Interviewer: The target is a helix-hairpin-helix DNA-binding motif class 1 domain-containing protein from Colwelliaceae: MKILQPSLLAFALALTPALTTAYANETAAENKQSVEMRVNLNKASATQLSSLKGIGMKKAAAIIEYRDSYGPFKSVAELTNVKGIGEKFLAKNKEYLTL

The starting binder is an antibody Fv, numbered sequentially along each chain: VH: QVQLVESGGGVVRPGRSLRLSCAASGFTFSNYRDNWVRQAPGKGLEWVAYIGKIGAREYYRDSVKGRFTISRDDSKNTLYLQMNSLRTEDTAVYYCARSEEPDPDTVYGHFTIDVWGLGTTVTVSS VL: DIVMTQSPLSLSVTPGEPASISCRSSQSLVSYFGVNKLDWYLQKPGHSPQLLIYLASTRDSGVPDRFSGSGSGTEYTLKISRVEAEDVGVYYCMQNRGYLLTFGQGTKLEIK

Computed backbone of the complex, before any changes:
């Protein structure tokens, strides 16, 4: 897991990819939060979107269909135009989302 | 019973402006998305602009972007197209056109035009 | 922009005979939910367009069952099983995959 913080040194994620799955890796360079933790609304797959708390595969699919239909999101706040995603979700997840 | 009626067309010289209106009746106008679609004399159909519900996005075909502005007034059940810097290539019959809003929880939303207006003619000539 | 190509561009049919119009798109019209975002319109002489078929195969209310739509992906077909005099006009396919709607060139149907 974690956190700790990444790059005190240099971020050496030999184990993650920033390696993917699982384990423990966040002790890297610390002068902030890790940007690699954010999900890009305009590029993310359904699987990546569903990693957010409160997003299941149905909501993830709805997000993808919205951006395919209306074009790229212009702001994270625009996510509330997707049915089933409201201001409570946005408040909880805003820091984990990027464009 | 559902009806869209355009007005405001006319004959103007290049560089001038016109404002088209589309009066909606027989349905809850604020629940729908709207389009302008045009048809040049003897030609096919060409989408011009789209507006969602109040506060949502507006989109334009590239050839009119920056010159045309779509807008709506839900209290008057009216759709508008402000057309500035008109060119001879803008000569056409202009239709307003209604689309359903997408609903991701049902049969999904589609930008199908289900109701067309009667059309208003815009002629841009020197 | 998604380019829509119809064929034929003109069709002359004896009353009672079938007609078939094809429409191709430059890219898939299939949504993430598997829906084919293709509609068909008829513009009768002197009139506004009217919806015939939406989402490739669903007839709009009041459209006679002699009209049918089929196809998926990038290839779609409108069929009229027995053409009648009232079917005269120009038929357009339109993709509605997103807000940037595009139409085919139109197919003019005439009676012989």

Where do they meet?

Designer: Around a target helix bearing A61, E65, D68 and Y70, and the stretch that follows through K83. Antibody residues are labelled heavy or light; all others are the target's. Every structure and effect here comes from comparing computed models, with nothing measured.

Interviewer: The starting design is our template until a candidate beats it. What does heavy R57->Q do?

Designer: This CDR-H2 arginine hydrogen-bonds to the backbone of Y70 and P72, rests against K74 and forms a salt bridge with E78. With glutamine, predicted binding is greatly reduced. No reliable pose emerges, plausibly because glutamine lacks arginine's charge and reach.

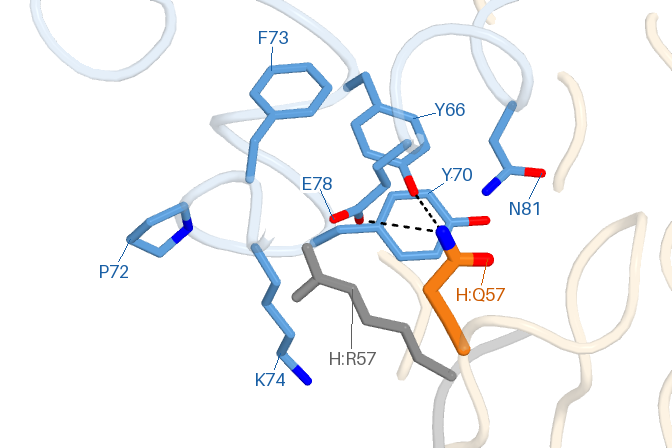
Heavy R57->Q near target Y70, P72 and E78, with the old side chain gray, the new one orange and target residues blue. The close-ups each come from a single predicted structure, whose polar contacts are dashed; the text counts only contacts that most of the models share.

Interviewer: And heavy R57->H + light Y99->F?

Designer: Besides that arginine, this replaces a CDR-L3 tyrosine that touches Y70 and bonds backbone to backbone with S69. The candidate comes out far behind in the prediction. Its placement is uncertain, and the edits' effects cannot be separated.

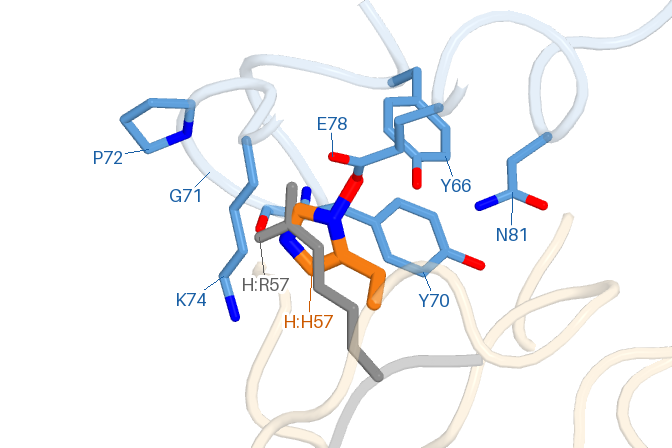
Heavy R57->H near target Y70, K74 and E78.

Interviewer: What about heavy R57->S alone?

Designer: The same link to E78 and the target backbone is at stake. Predicted affinity decreases sharply, again without a dependable pose. Serine is probably too short to span those partners.

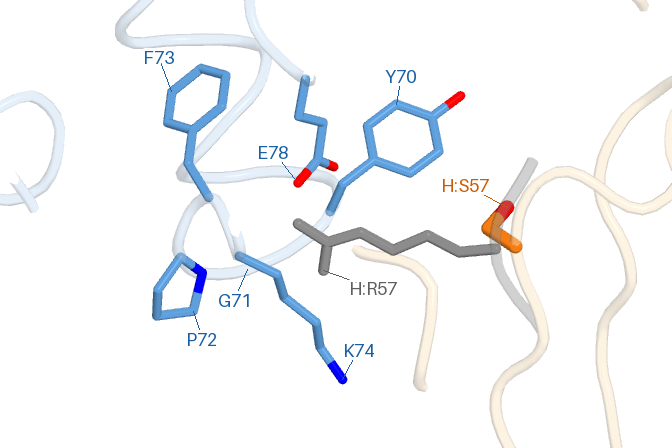
Heavy R57->S laid onto the template's pose, near target P72, K74 and E78.

Interviewer: How does heavy G52->Q fare?

Designer: This CDR-H2 glycine has no consistent contact. The modelled interaction gets much stronger, making this the template. Glutamine lies against Y70 and hydrogen-bonds to its backbone, apparently filling unused space. The pose shifts too: heavy I54 and heavy E101 reach Y70, and heavy R33 bonds to the S69 backbone, while heavy R57 loses its bond to Y70 and light Y99 its bond to S69.

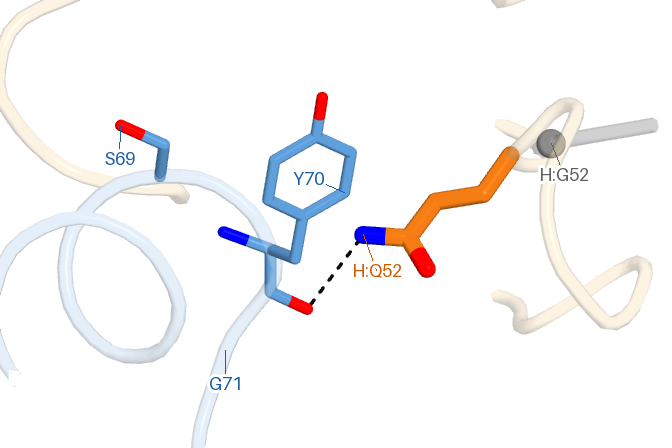
Heavy G52->Q near target S69, Y70 and G71, with the old binder laid onto the new pose.

Interviewer: What happens with light Y32->A?

Designer: This CDR-L1 tyrosine sits against A61 and I64, its backbone bonded to E65. Predicted binding is essentially unchanged, so the template stays. Alanine keeps the bond and touches A61 and E65, suggesting the ring is dispensable.

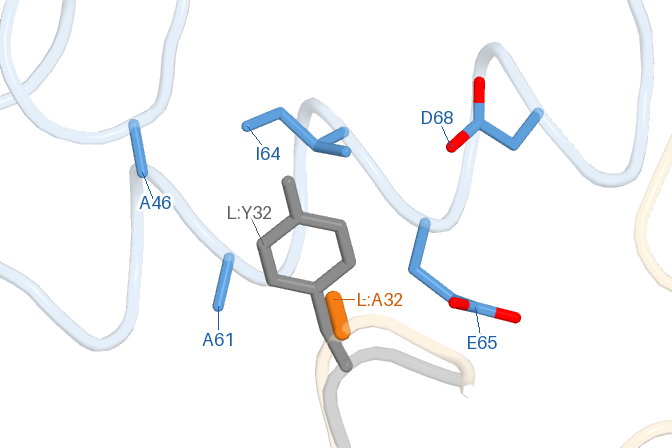
Light Y32->A near target A61, I64 and E65.

Interviewer: And heavy G55->P + heavy G109->I?

Designer: Neither glycine, in CDR-H2 and CDR-H3 respectively, steadily engages the target. Predicted affinity increases, and both edits enter the template. Proline meets Y66 and Y70; isoleucine covers E65, Y66, S69 and Y70, and its backbone bonds to E65. Burying the target's tyrosines probably helps, though neither edit can take sole credit. Nearby contacts rearrange, with heavy R57 regaining the Y70 backbone as heavy Q52 releases it.

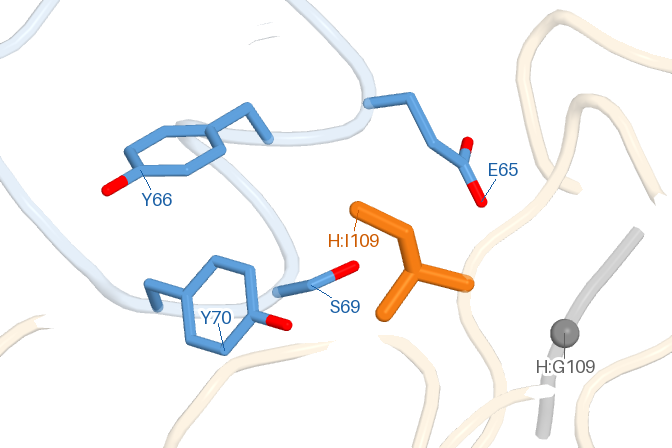
Heavy G109->I near target E65, Y66, S69 and Y70, with the old binder laid onto the new pose.

Interviewer: What of heavy R57->P + heavy Y108->R?

Designer: Heavy R57 holds Y70, P72, K74 and E78, whereas heavy Y108 only grazes E65 and K83. The modelled interaction gets much weaker. Proline retains just K74, the new arginine finds no steady partner, and heavy P55 leaves the tyrosines. Losing heavy R57 is the likely cause, given the earlier single edits, but is not isolated here.

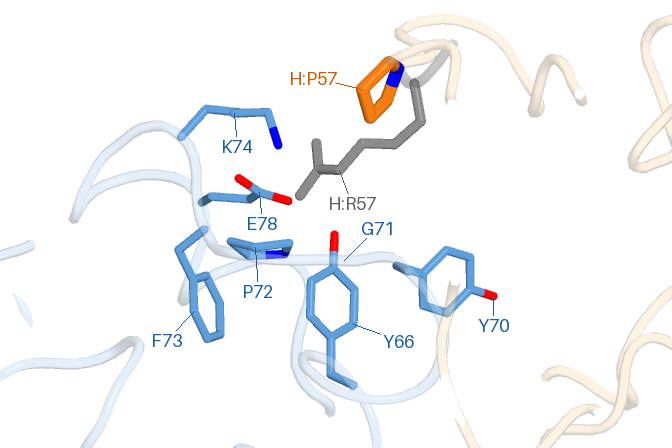
Heavy R57->P near target Y70, K74 and E78.

Interviewer: How about light Y99->W?

Designer: The tyrosine now lies along Y70, G71 and P72, bonding backbone to backbone with D68. This candidate comes out about level in the prediction and is not kept. Tryptophan preserves those contacts and adds packing against D68, so either large ring seems to serve.

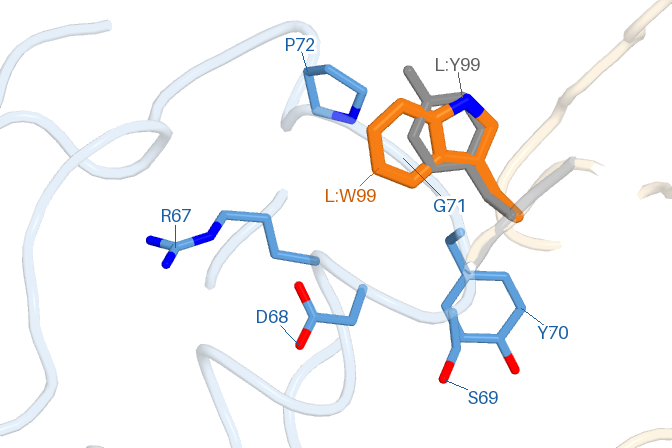
Light Y99->W near target D68, Y70, G71 and P72.

Interviewer: And light Y32->T + light Y99->Q?

Designer: Light Y32 currently touches A46 and A61, while light Y99 covers Y70 through P72. Predicted binding is severely reduced. Threonine hydrogen-bonds to E65 and the A61 backbone, but glutamine keeps only G71 and loses the D68 bond. The missing aromatic cover may be responsible, although both edits could contribute.

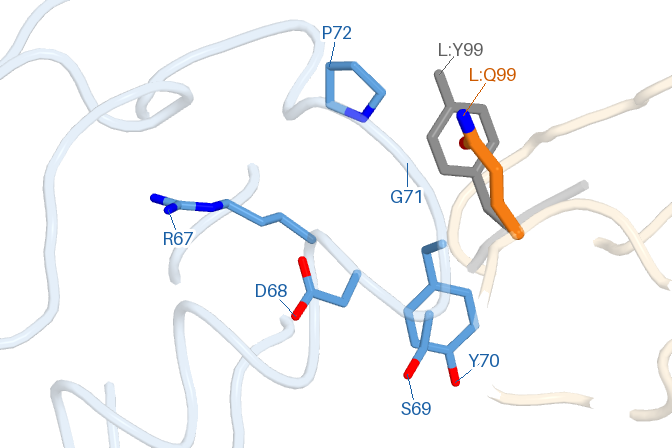
Light Y99->Q near target D68, Y70, G71 and P72.

Interviewer: What does light S31->Y do?

Designer: This CDR-L1 serine just brushes E65. Predicted affinity decreases. Tyrosine settles against E65, and the contacts offer no clear explanation for the loss.

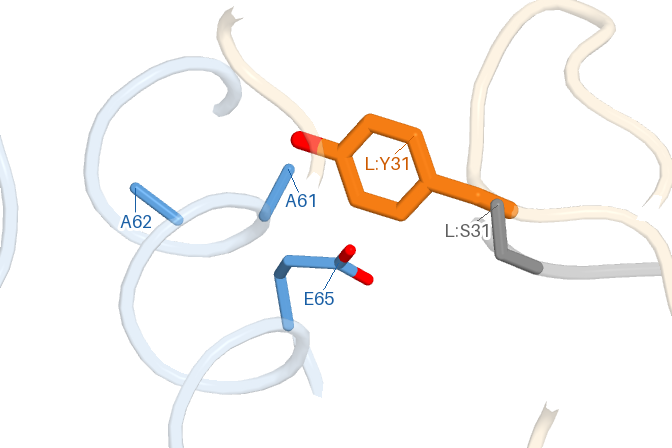
Light S31->Y near target A61, A62 and E65.

Interviewer: What about heavy P55->I + light Y32->R?

Designer: The proline rests on Y66 and Y70, the tyrosine on A46 and A61. In the prediction, the pair comes out far behind. Isoleucine touches E78 instead, while arginine meets I64 and forms a salt bridge with D68. Uncovering the target's tyrosines may cost more than that bridge returns.

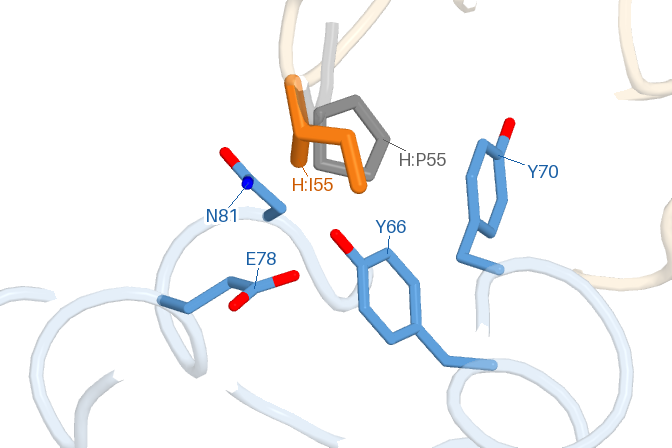
Heavy P55->I near target Y66, Y70 and E78.

Interviewer: And heavy T106->A?

Designer: This CDR-H3 threonine bonds to K83 through its own backbone. Predicted binding is about unchanged, and the template stands. Alanine makes the same bond, so the side chain probably matters little.

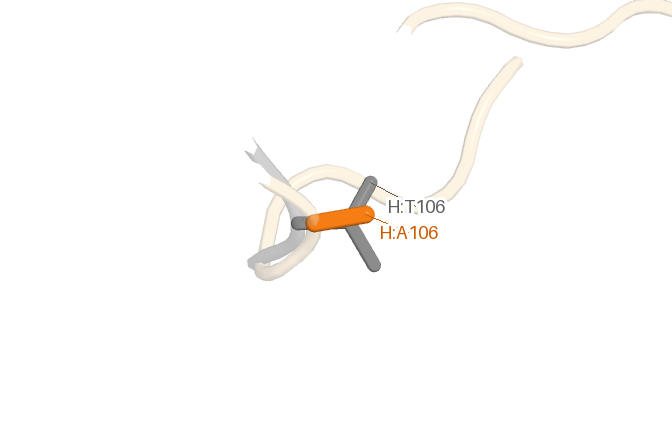
Heavy T106->A, with no target residue close enough to draw.

Interviewer: How does heavy V107->D + light Y32->A fare?

Designer: The CDR-H3 valine only skims E65, and the tyrosine touches A46 and A61. The candidate comes out ahead in the prediction and becomes the template. Aspartate forms a salt bridge with K58. Alanine fits against A61, I64 and E65, and both its backbone and light S31 bond to E65. Since alanine alone is neutral on an earlier template, the charge pair is a tempting explanation, but aspartate never appears as a single edit.

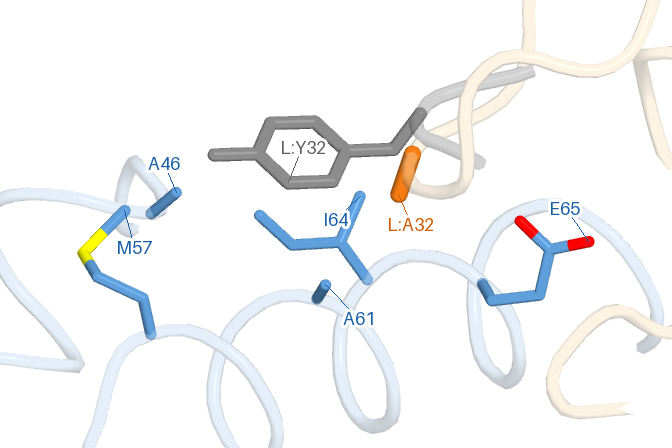
Light Y32->A near target A46, A61, I64 and E65.

Interviewer: What happens with heavy P104->Y + light S31->G?

Designer: The CDR-H3 proline's backbone bonds to K83, and the serine bonds to E65. Predicted affinity holds roughly steady, and neither edit is kept. Tyrosine preserves the backbone bond. Glycine scarcely reaches E65 and light K37 loses a bond to S69, suggesting those hydrogen bonds are expendable here.

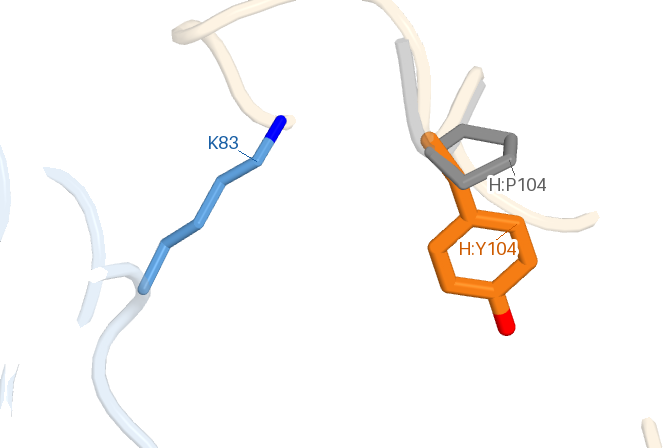
Heavy P104->Y near target K83.

Interviewer: And heavy I109->D + light A32->K?

Designer: The isoleucine spans E65, Y66, S69 and Y70; the alanine touches A61, I64 and E65. The modelled interaction gets far weaker. Lysine keeps alanine's contacts, while aspartate trades the packing for a hydrogen bond to Y70 and a salt bridge with K83. A charge probably suits this partly nonpolar patch poorly, though lysine may share the blame.

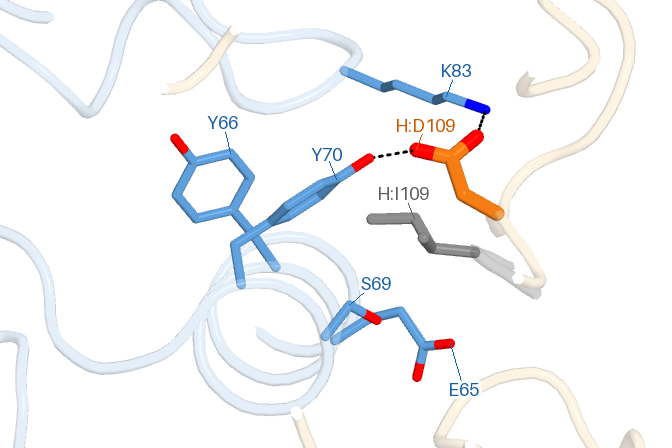
Heavy I109->D near target Y66, Y70 and K83.

Interviewer: What about heavy I109->P?

Designer: Besides covering that patch, the isoleucine bonds to E65 through its backbone. Predicted binding is reduced. Proline still touches E65 and Y70 but loses Y66, S69 and the bond, consistent with its compact ring and lack of a backbone NH.

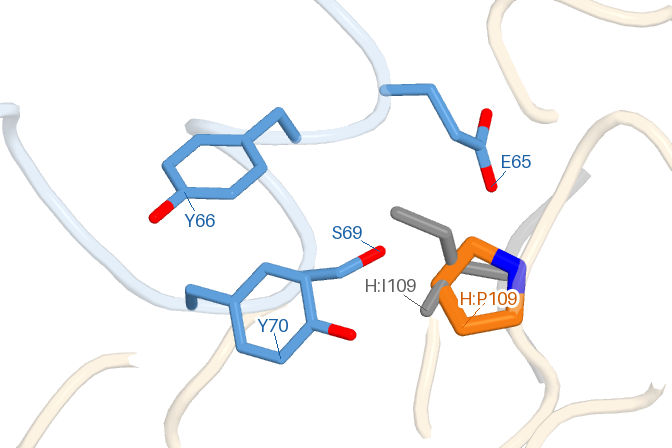
Heavy I109->P near target E65, Y66, S69 and Y70.

Interviewer: Which design is best overall?

Designer: The one carrying heavy G52->Q + heavy G55->P + heavy V107->D + heavy G109->I + light Y32->A. Its predicted binding is greatly improved over the start, with a confidently modelled interface: VH: QVQLVESGGGVVRPGRSLRLSCAASGFTFSNYRDNWVRQAPGKGLEWVAYIQKIPAREYYRDSVKGRFTISRDDSKNTLYLQMNSLRTEDTAVYYCARSEEPDPDTDYIHFTIDVWGLGTTVTVSS VL: DIVMTQSPLSLSVTPGEPASISCRSSQSLVSAFGVNKLDWYLQKPGHSPQLLIYLASTRDSGVPDRFSGSGSGTEYTLKISRVEAEDVGVYYCMQNRGYLLTFGQGTKLEIK

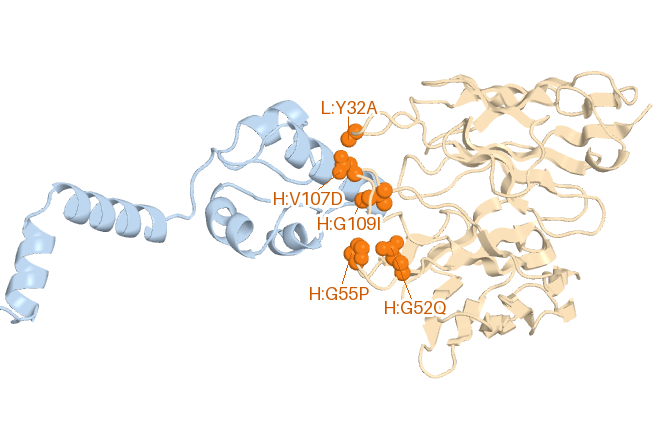
The final complex, target pale blue and binder pale orange, with side chains that differ from the start as orange spheres.

Interviewer: So what does this target want from a binder?

Designer: The predictions favor surrounding Y70 and neighbouring Y66, with glutamine at heavy 52, proline at heavy 55 and isoleucine at heavy 109, alongside heavy Y59 and heavy F111. They favor arginine at heavy 57, reaching both E78 and the target backbone, and a large aromatic at light 99 over Y70 through P72. Complementary charges border this core: heavy D107 meets K58, light K37 meets E65, and light R97 meets D68. Small side chains suffice at light 31 and 32, while heavy 104 and 106 bond through their backbones and seem tolerant.

They disfavor replacing heavy R57, tyrosine at light 31 and proline at heavy 109. Paired edits also caution against giving up broad packing at heavy 55, heavy 109 or light 99, even when new hydrogen bonds or salt bridges appear.